Substitutions in a nanobody designed against thioredoxin

The target was a thioredoxin from Bacillota, with this sequence: MIKIYNKDTNFEEEIKEGKVIVDFFATWCGPCRMISNVLEEISKEQEDIKILKIDVDEYDELAYKFQVMSIPTLVFYKDGKIINKKVGFCNKKELLGYFN

The starting nanobody, numbered sequentially along its chain, was: QVQLQESGGGLVQAGGSLRLSCAASGRTSSIARTGWYRQAPGKEREFVATIYRYGLTHYADSVKGRFTISRDNAKNTVYLQMNSLKPEDTAVYYCAARERRSSGGGIGVSEIDYWGQGTQVTVSS

This is the structural model for those sequences.
Amino acid sequence: MIKIYNKDTNFEEEIKEGKVIVDFFATWCGPCRMISNVLEEISKEQEDIKILKIDVDEYDELAYKFQVMSIPTLVFYKDGKIINKKVGFCNKKELLGYFN
Amino acid sequence: QVQLQESGGGLVQAGGSLRLSCAASGRTSSIARTGWYRQAPGKEREFVATIYRYGLTHYADSVKGRFTISRDNAKNTVYLQMNSLKPEDTAVYYCAARERRSSGGGIGVSEIDYWGQGTQVTVSS
Repeated sequence: MIKIYNKDTNFEEEIKEGKVIVDFFATWCGPCRMISNVLEEISKEQEDIKILKIDVDEYDELAYKFQVMSIPTLVFYKDGKIINKKVGFCNKKELLGYFN
Repeated sequence: QVQLQESGGGLVQAGGSLRLSCAASGRTSSIARTGWYRQAPGKEREFVATIYRYGLTHYADSVKGRFTISRDNAKNTVYLQMNSLKPEDTAVYYCAARERRSSGGGIGVSEIDYWGQGTQVTVSS
């Protein structure tokens, strides 16, 4: 399942349970679009993974909190805890491996 | 409540370099990103480069690899290092800043809250 972060989204509720990928992106970012395609495949194949997309142009406070210095940046949550972080493009196999 | 003052413009030969500065004053803690836009005669103002307060940078395709945006937080100053200048880079360069807010995005001109007065850059062939 892919969700787009908006003003009504409770970030803490979204990341508190299970496997969550937080994707920091911008609309002008080519590699972000490539990662978005990979995330779409994952969302269809892995029912236990939630994807939360955050536009850094819309929500700079969250980008600041996570010190997003480059995009795309993916933050991997498991049961409310960050277990990994990846900057830049990676393929589906590599991306799923960050939950291990 | 934010004032932006550009400096560093001038005349330079093609292939040369210039460094633009944008000093910010006032309520600068409210700024999410600071950048540069330019306007050539007879054309619309266009995006050049921006730097976010958390360090992310973004450049227009036409300047990638030639221009570098950076910041000195102690001086509240953002710099644009322009190398390998071309006649097509001739324009008035405007410093631009956007406030932190929970909505609205992108790099379009309408997204900018504060503008400097502009500094002329002229690249002779």

Every structure and outcome here reflects a computed prediction of the interface, and none was measured in a laboratory.

The first mutant, Y54D+R100Y+S103D, was compared with the starting nanobody, and its predicted binding was judged worse. It put an acid into each of the binding loops CDR2 and CDR3 and removed a positive charge from CDR3. Neither design could be placed reliably on the target, so no contact explained the loss. The starting sequence remained the parent, meaning the best design so far and the basis for the next mutant.

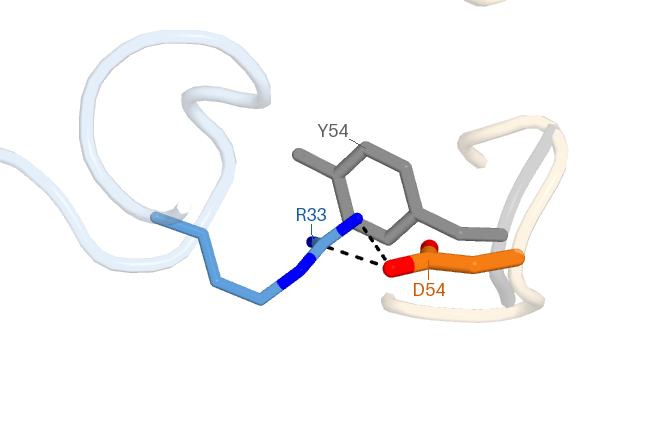
Y54D near target R33, with the parent laid onto the mutant's pose; in the close-ups the old side chain is gray, the new one orange and target residues blue. Throughout, dashed lines are the polar contacts of just the one model drawn; a bond that most other predictions lack is treated as absent in the text.

According to the model, Y52K likely diminished binding. This substitution replaced an aromatic ring in CDR2 with a flexible, positively charged chain. The binding geometry was uncertain before and after, so a preference for a ring here was only an inference. Y52 stayed.

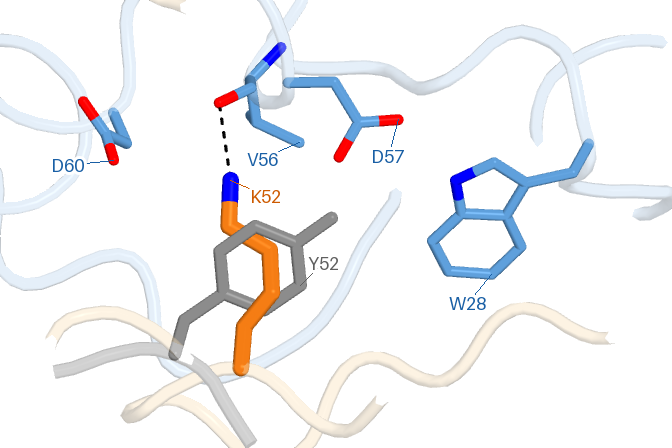
Y52K with target W28, V56, D57 and D60.

Modelled in complex with the target, Y54N was seemingly a weaker binder. Asparagine can form hydrogen bonds, as tyrosine can, but lacks its broad aromatic face. That lost surface may have mattered, although there was no dependable structure to confirm it. The parent was kept.

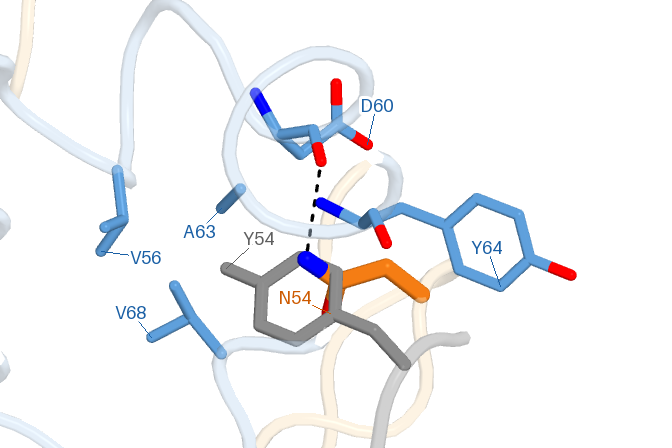
Y54N with target V56, D60, A63, Y64 and V68.

S103H was weighed against the parent, and its predicted binding was judged about equivalent. Exchanging a small hydroxyl side chain in CDR3 for a larger imidazole ring left the nanobody's placement unresolved. The substitution was not carried forward.

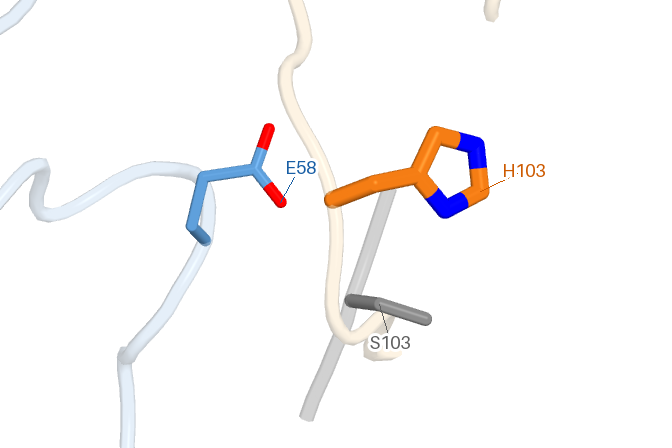
S103H with target E58.

From what the model said, T57V likely had little effect on binding. Valine has nearly the shape of threonine, with a methyl in place of the hydroxyl, so that hydroxyl in CDR2 seemed dispensable at this stage. Neither complex was reliable enough to say more, and T57 was retained.

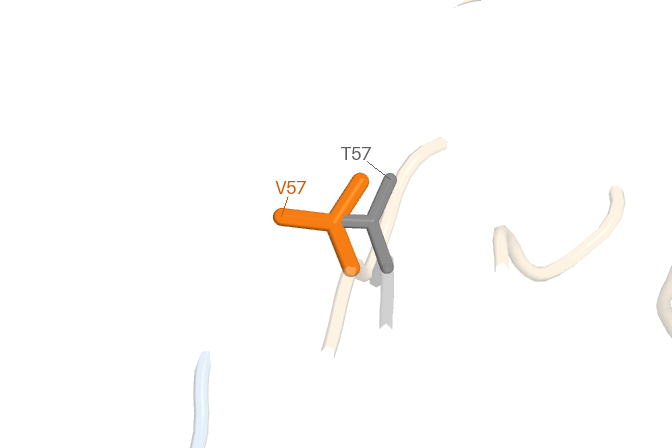
T57V, with no target residue close enough to be drawn.

The modelled Y54F mutant was seemingly no different as a binder. It did, however, take up a definite position, with F54 lying against target V56, D60, A63, Y64 and V68, a largely nonpolar patch. Set beside the asparagine result, this suggested that the ring mattered more than the hydroxyl. With no clear gain, the parent kept its tyrosine.

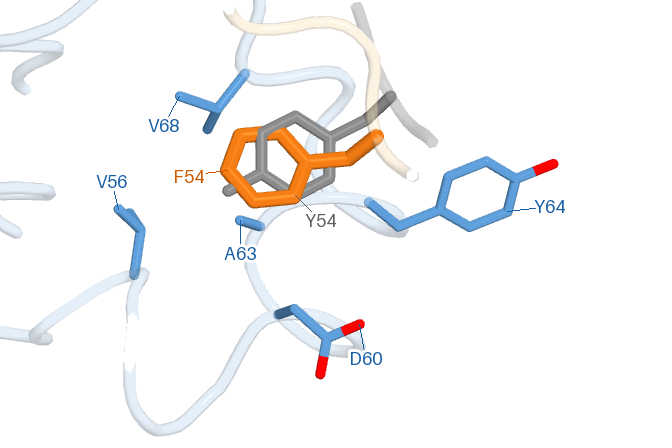
Y54F with target V56, D60, A63, Y64 and V68.

R33G+G104E+G105E was assessed against the parent, and its computed binding came out worse. It removed an arginine from CDR1 and replaced two flexible CDR3 glycines with glutamates. Either the more negative charge or the altered loop flexibility could have been responsible, but no trustworthy contacts were available to decide. All three substitutions were dropped.

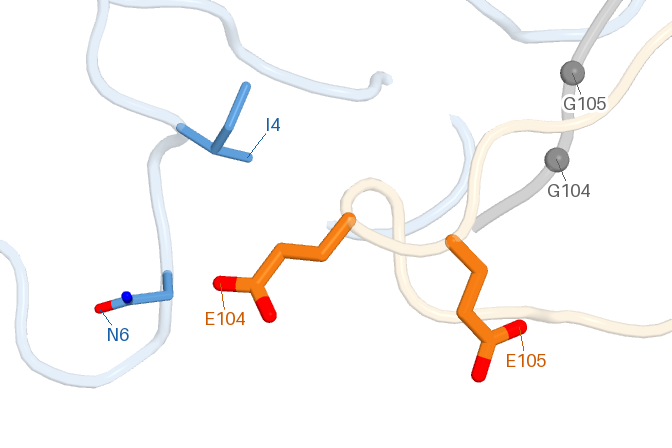
G104E+G105E with target I4 and N6, the parent laid onto the mutant's pose.

The prediction for S103E was that it likely left binding unchanged, and the complex was still poorly defined. This CDR3 position had now accepted both histidine and glutamate without much consequence, which suggested that little depended on its side chain. The serine stayed.

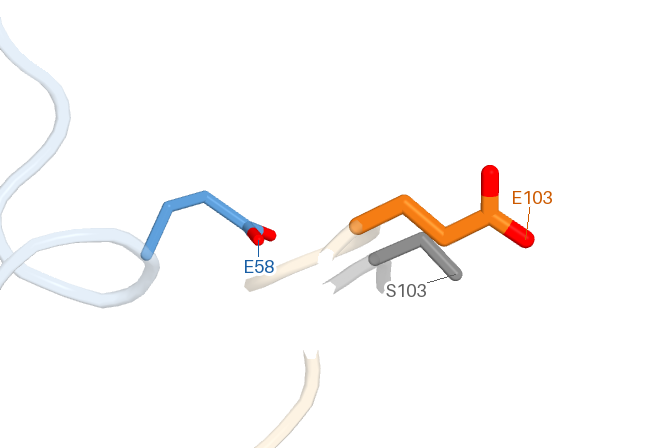
S103E with target E58, the parent laid onto the mutant's pose.

Modelled with the target, I107M was seemingly a stronger binder. Unlike its parent, it had a well-defined position, in which M107 of CDR3 rested against target W28, just before the first active-site cysteine. Methionine is unbranched and more flexible than isoleucine, and its sulfur interacts favorably with aromatic rings, so it plausibly fitted the tryptophan better. This mutant became the parent.

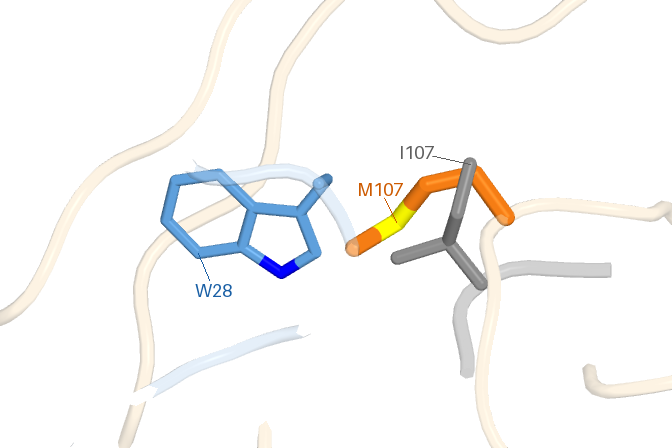
I107M with target W28.

H58Y was compared with this new parent, and its predicted binding was judged worse. Both the old and the new ring in CDR2 lay against target W28, but contacts shifted elsewhere. Binder R33 gained a salt bridge to target D57. Binder Y54 gave up a hydrogen bond to the backbone of target V56 for packing and a hydrogen bond with target E61, while binder R53 lost its packing and salt bridge with target D60. The losses apparently outweighed the gains, and the parent was unchanged.

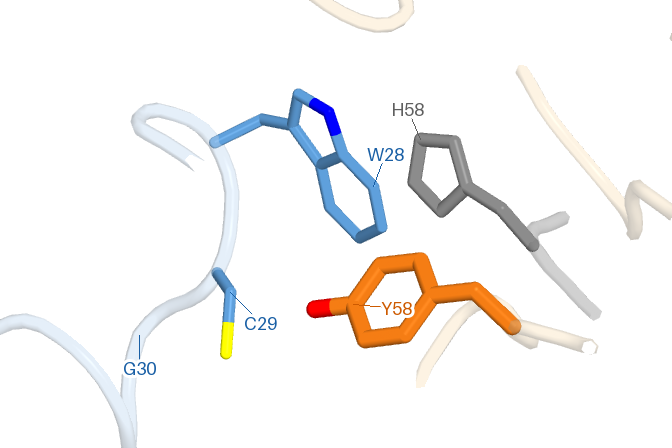
H58Y with target W28, C29 and G30.

According to the model, L56W likely diminished binding greatly. In the parent, this CDR2 leucine nestled among target W28, M69, S70 and I71. With tryptophan there, the nanobody could no longer be placed with confidence. The simplest reading was that the site suited a nonpolar side chain but had no room for one so large. L56 was kept.

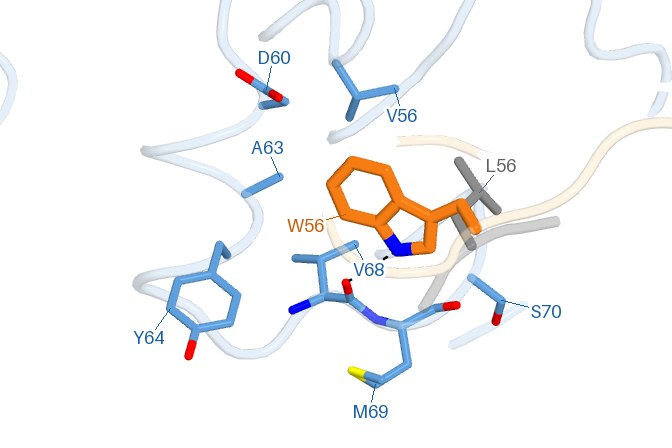
L56W with target V56, D60, A63, Y64, V68, M69 and S70.

The modelled L56Q+R100Y+G105N mutant was seemingly a far weaker binder. It made the leucine's position polar, removed an arginine that had leaned on target D60 and paired with target E61, and enlarged a glycine that had just grazed target D57. No reliable complex remained. Any of the three could have contributed, and none was carried forward.

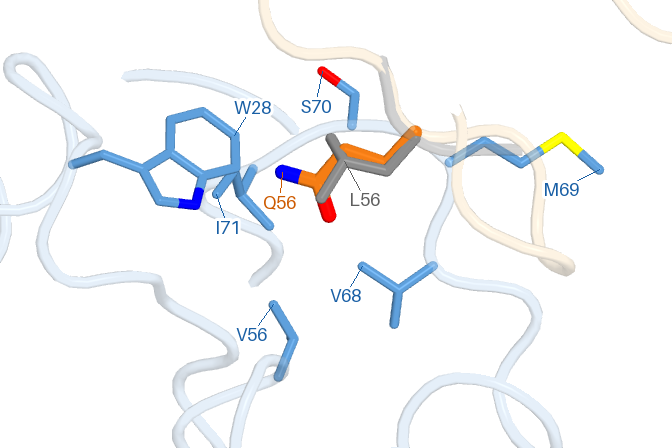
L56Q laid onto the parent's pose, with target W28, V56, V68, M69, S70 and I71.

H58T+R98H+G104V was set against the parent, and its predicted binding was judged far worse. Binder H58 had rested on target W28, whereas in CDR3, R98 had only brushed target D57, and G104 target D57 and E58. The mutant had no settled position. Losing the ring at 58 or crowding CDR3 with a valine might have done the damage, but the effects could not be separated. The parent stood.

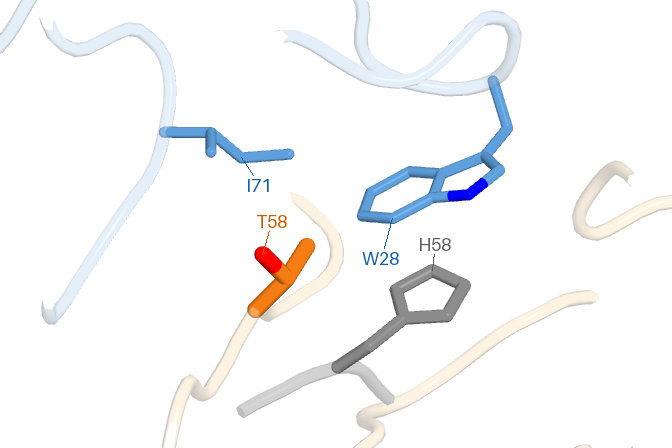
H58T with target W28 and I71.

From what the model said, A32L+H58Y+E111D likely enhanced binding greatly. In CDR1, A32 had hardly reached target D60, while the longer leucine lay against both D57 and D60. Binder Y58 touched target C29 as well as W28, and position 111 made no consistent contact with either side chain. Elsewhere, binder R33 gained a salt bridge to target D57, and binder Y54 reached target E61. Binder Y52 traded its packing and hydrogen bond with target W28 for packing on target V56, and binder R53 stopped packing against target D60.

Because H58Y alone had been unfavorable in this same parent, the gain seemed to need at least one of its companions. The added surface of L32 was a plausible contributor, but no mutant isolated it. All three substitutions went forward in the new parent.

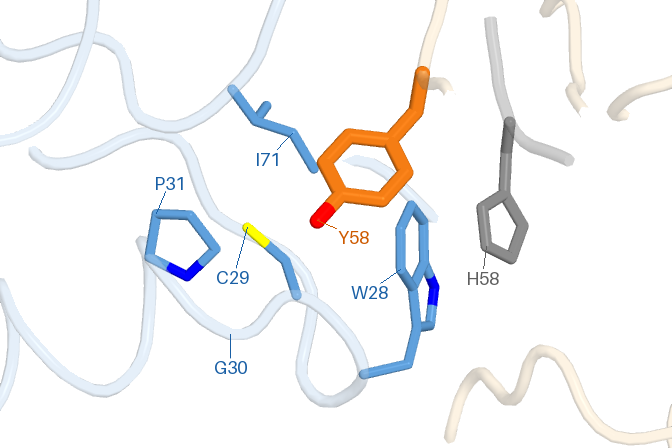
H58Y, as part of A32L+H58Y+E111D, with target W28, C29, G30, P31 and I71.

Modelled in the complex, Y54A was seemingly a weaker binder. The tyrosine had spread across target D60, E61 and Y64, and alanine kept D60 and Y64 but fell short of E61. Together with the earlier asparagine and phenylalanine results, this pointed to the broad ring as the useful feature at this position. Y54 was retained.

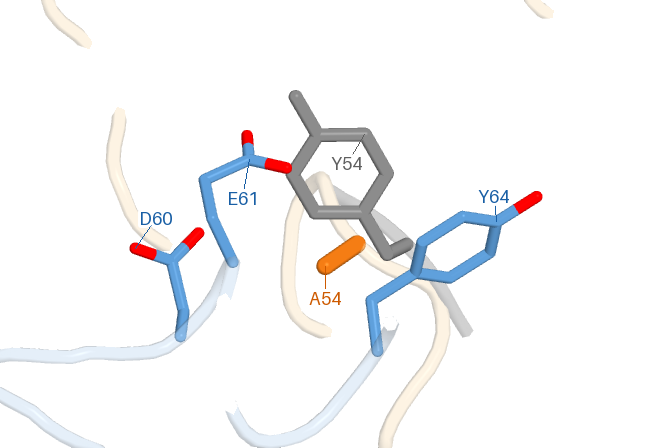
Y54A with target D60, E61 and Y64.

L56G was assessed against the parent, and its computed binding was far worse. The leucine had been sitting among target V56, V68, M69, S70 and I71, and without it the nanobody had no dependable placement. Glycine presumably left this hydrophobic site empty and may also have loosened the loop. Since tryptophan had fared badly too, the site appeared to call for a side chain of intermediate size, and the leucine stayed.

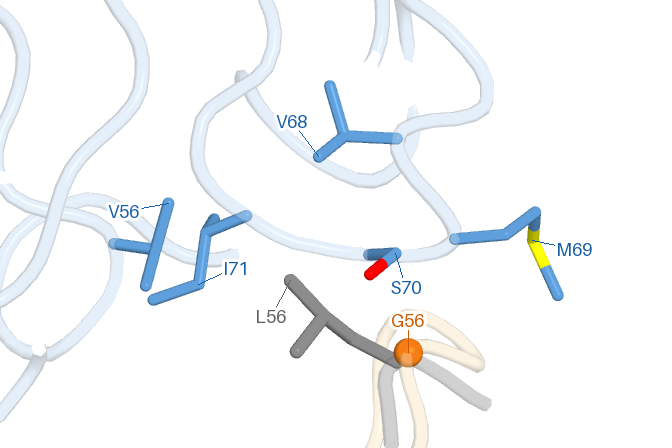
L56G with target V56, V68, M69, S70 and I71.

The model indicated that R33H+Y58W+G105S likely diminished binding sharply. Binder H33 lost the arginine's salt bridge to target D57 and found no lasting contact in its place. Binder W58 added target P31 and I71 to W28 and C29. Binder S105 hydrogen-bonded to target T27, as the glycine backbone had, and also pressed against target D57. Elsewhere, binder R53 and R100 gained salt bridges to target E61, while binder Y52 lost target V56 and binder L56 lost target V68.

New contacts therefore did not guarantee a better design. The lost salt bridge and disturbed hydrophobic packing may have mattered more, though no single substitution could be blamed. The mutant was set aside.

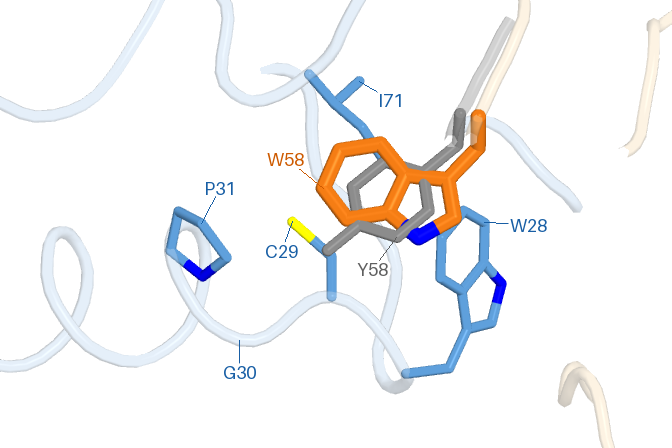
Y58W with target W28, C29, G30, P31 and I71.

As modelled, S29F was seemingly a much weaker binder. This CDR1 serine had made no regular contact with the target, yet the mutant's position became uncertain, so the contacts did not explain the result. A bulky ring may have changed the shape of the loop. S29 was kept.

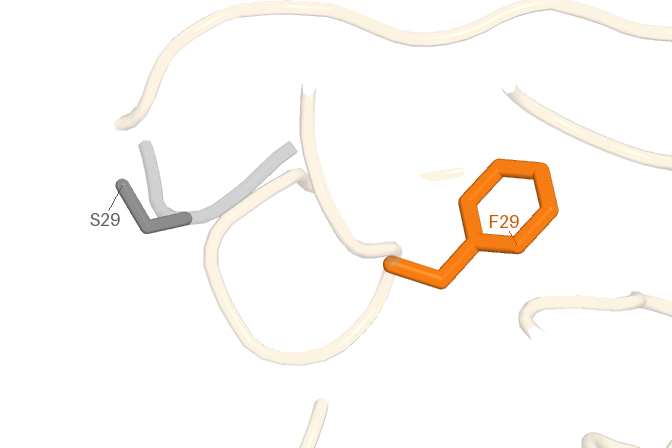
S29F laid onto the parent's pose, with no target residue close enough to be drawn.

Y52F was compared with the parent, and its predicted binding was judged better. The tyrosine had lain against target V56 and D57 and hydrogen-bonded to D57. Phenylalanine gave up that bond, kept both packing partners and added target W28. Binder R33 also came to rest on W28, and binder R53 gained a salt bridge to target E61. Removing the hydroxyl perhaps let the ring settle more closely against nonpolar surface, a reading consistent with the earlier loss on introducing lysine. This mutant became the parent.

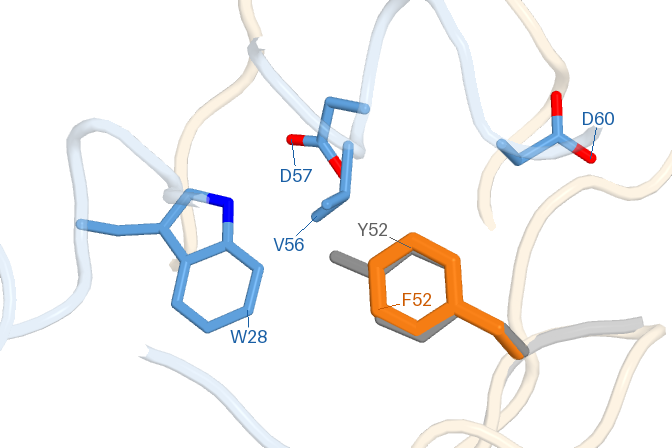
Y52F with target W28, V56, D57 and D60.

The best design overall carried A32L+Y52F+H58Y+I107M+E111D. It had a confidently modelled interface and was predicted to bind far better than the starting nanobody.

Its sequence was: QVQLQESGGGLVQAGGSLRLSCAASGRTSSILRTGWYRQAPGKEREFVATIFRYGLTYYADSVKGRFTISRDNAKNTVYLQMNSLKPEDTAVYYCAARERRSSGGGMGVSDIDYWGQGTQVTVSS

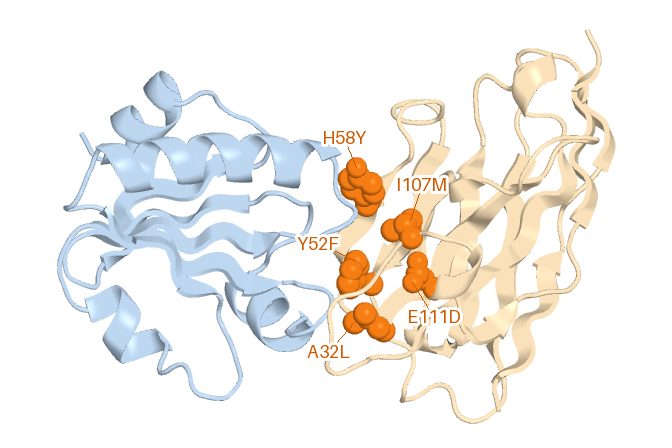
The whole final complex, with the target pale blue, the binder pale orange and the side chains that differ from the start as orange spheres.

So what did this target want from a binder? The predictions favored well-fitted nonpolar side chains, mostly from CDR2. They favored leucine at binder position 56, against target V56 and the stretch from V68 to I71; phenylalanine at 52, against target W28, V56 and D57; and an aromatic ring at 54, beside target Y64. Methionine was preferred to isoleucine at binder position 107, against target W28. Binder Y58 also lay on that tryptophan, but was favored only together with L32 and D111.

Around this center, the favored design met the target's acids with arginines: binder R33 paired with target D57, R53 with D60 and E61, and R100 with D60. Backbone hydrogen bonds joined binder T57 to target M69, G104 to target E58, and G105 to target T27 and D57. The case for those arginines and glycines was less direct, since none was changed alone.

The predictions argued against greatly enlarging or removing the side chain at binder position 56, giving up the rings at 52 and 54, and placing phenylalanine at 29. They also disfavored every combination that replaced binder R33, R100, G104 or G105.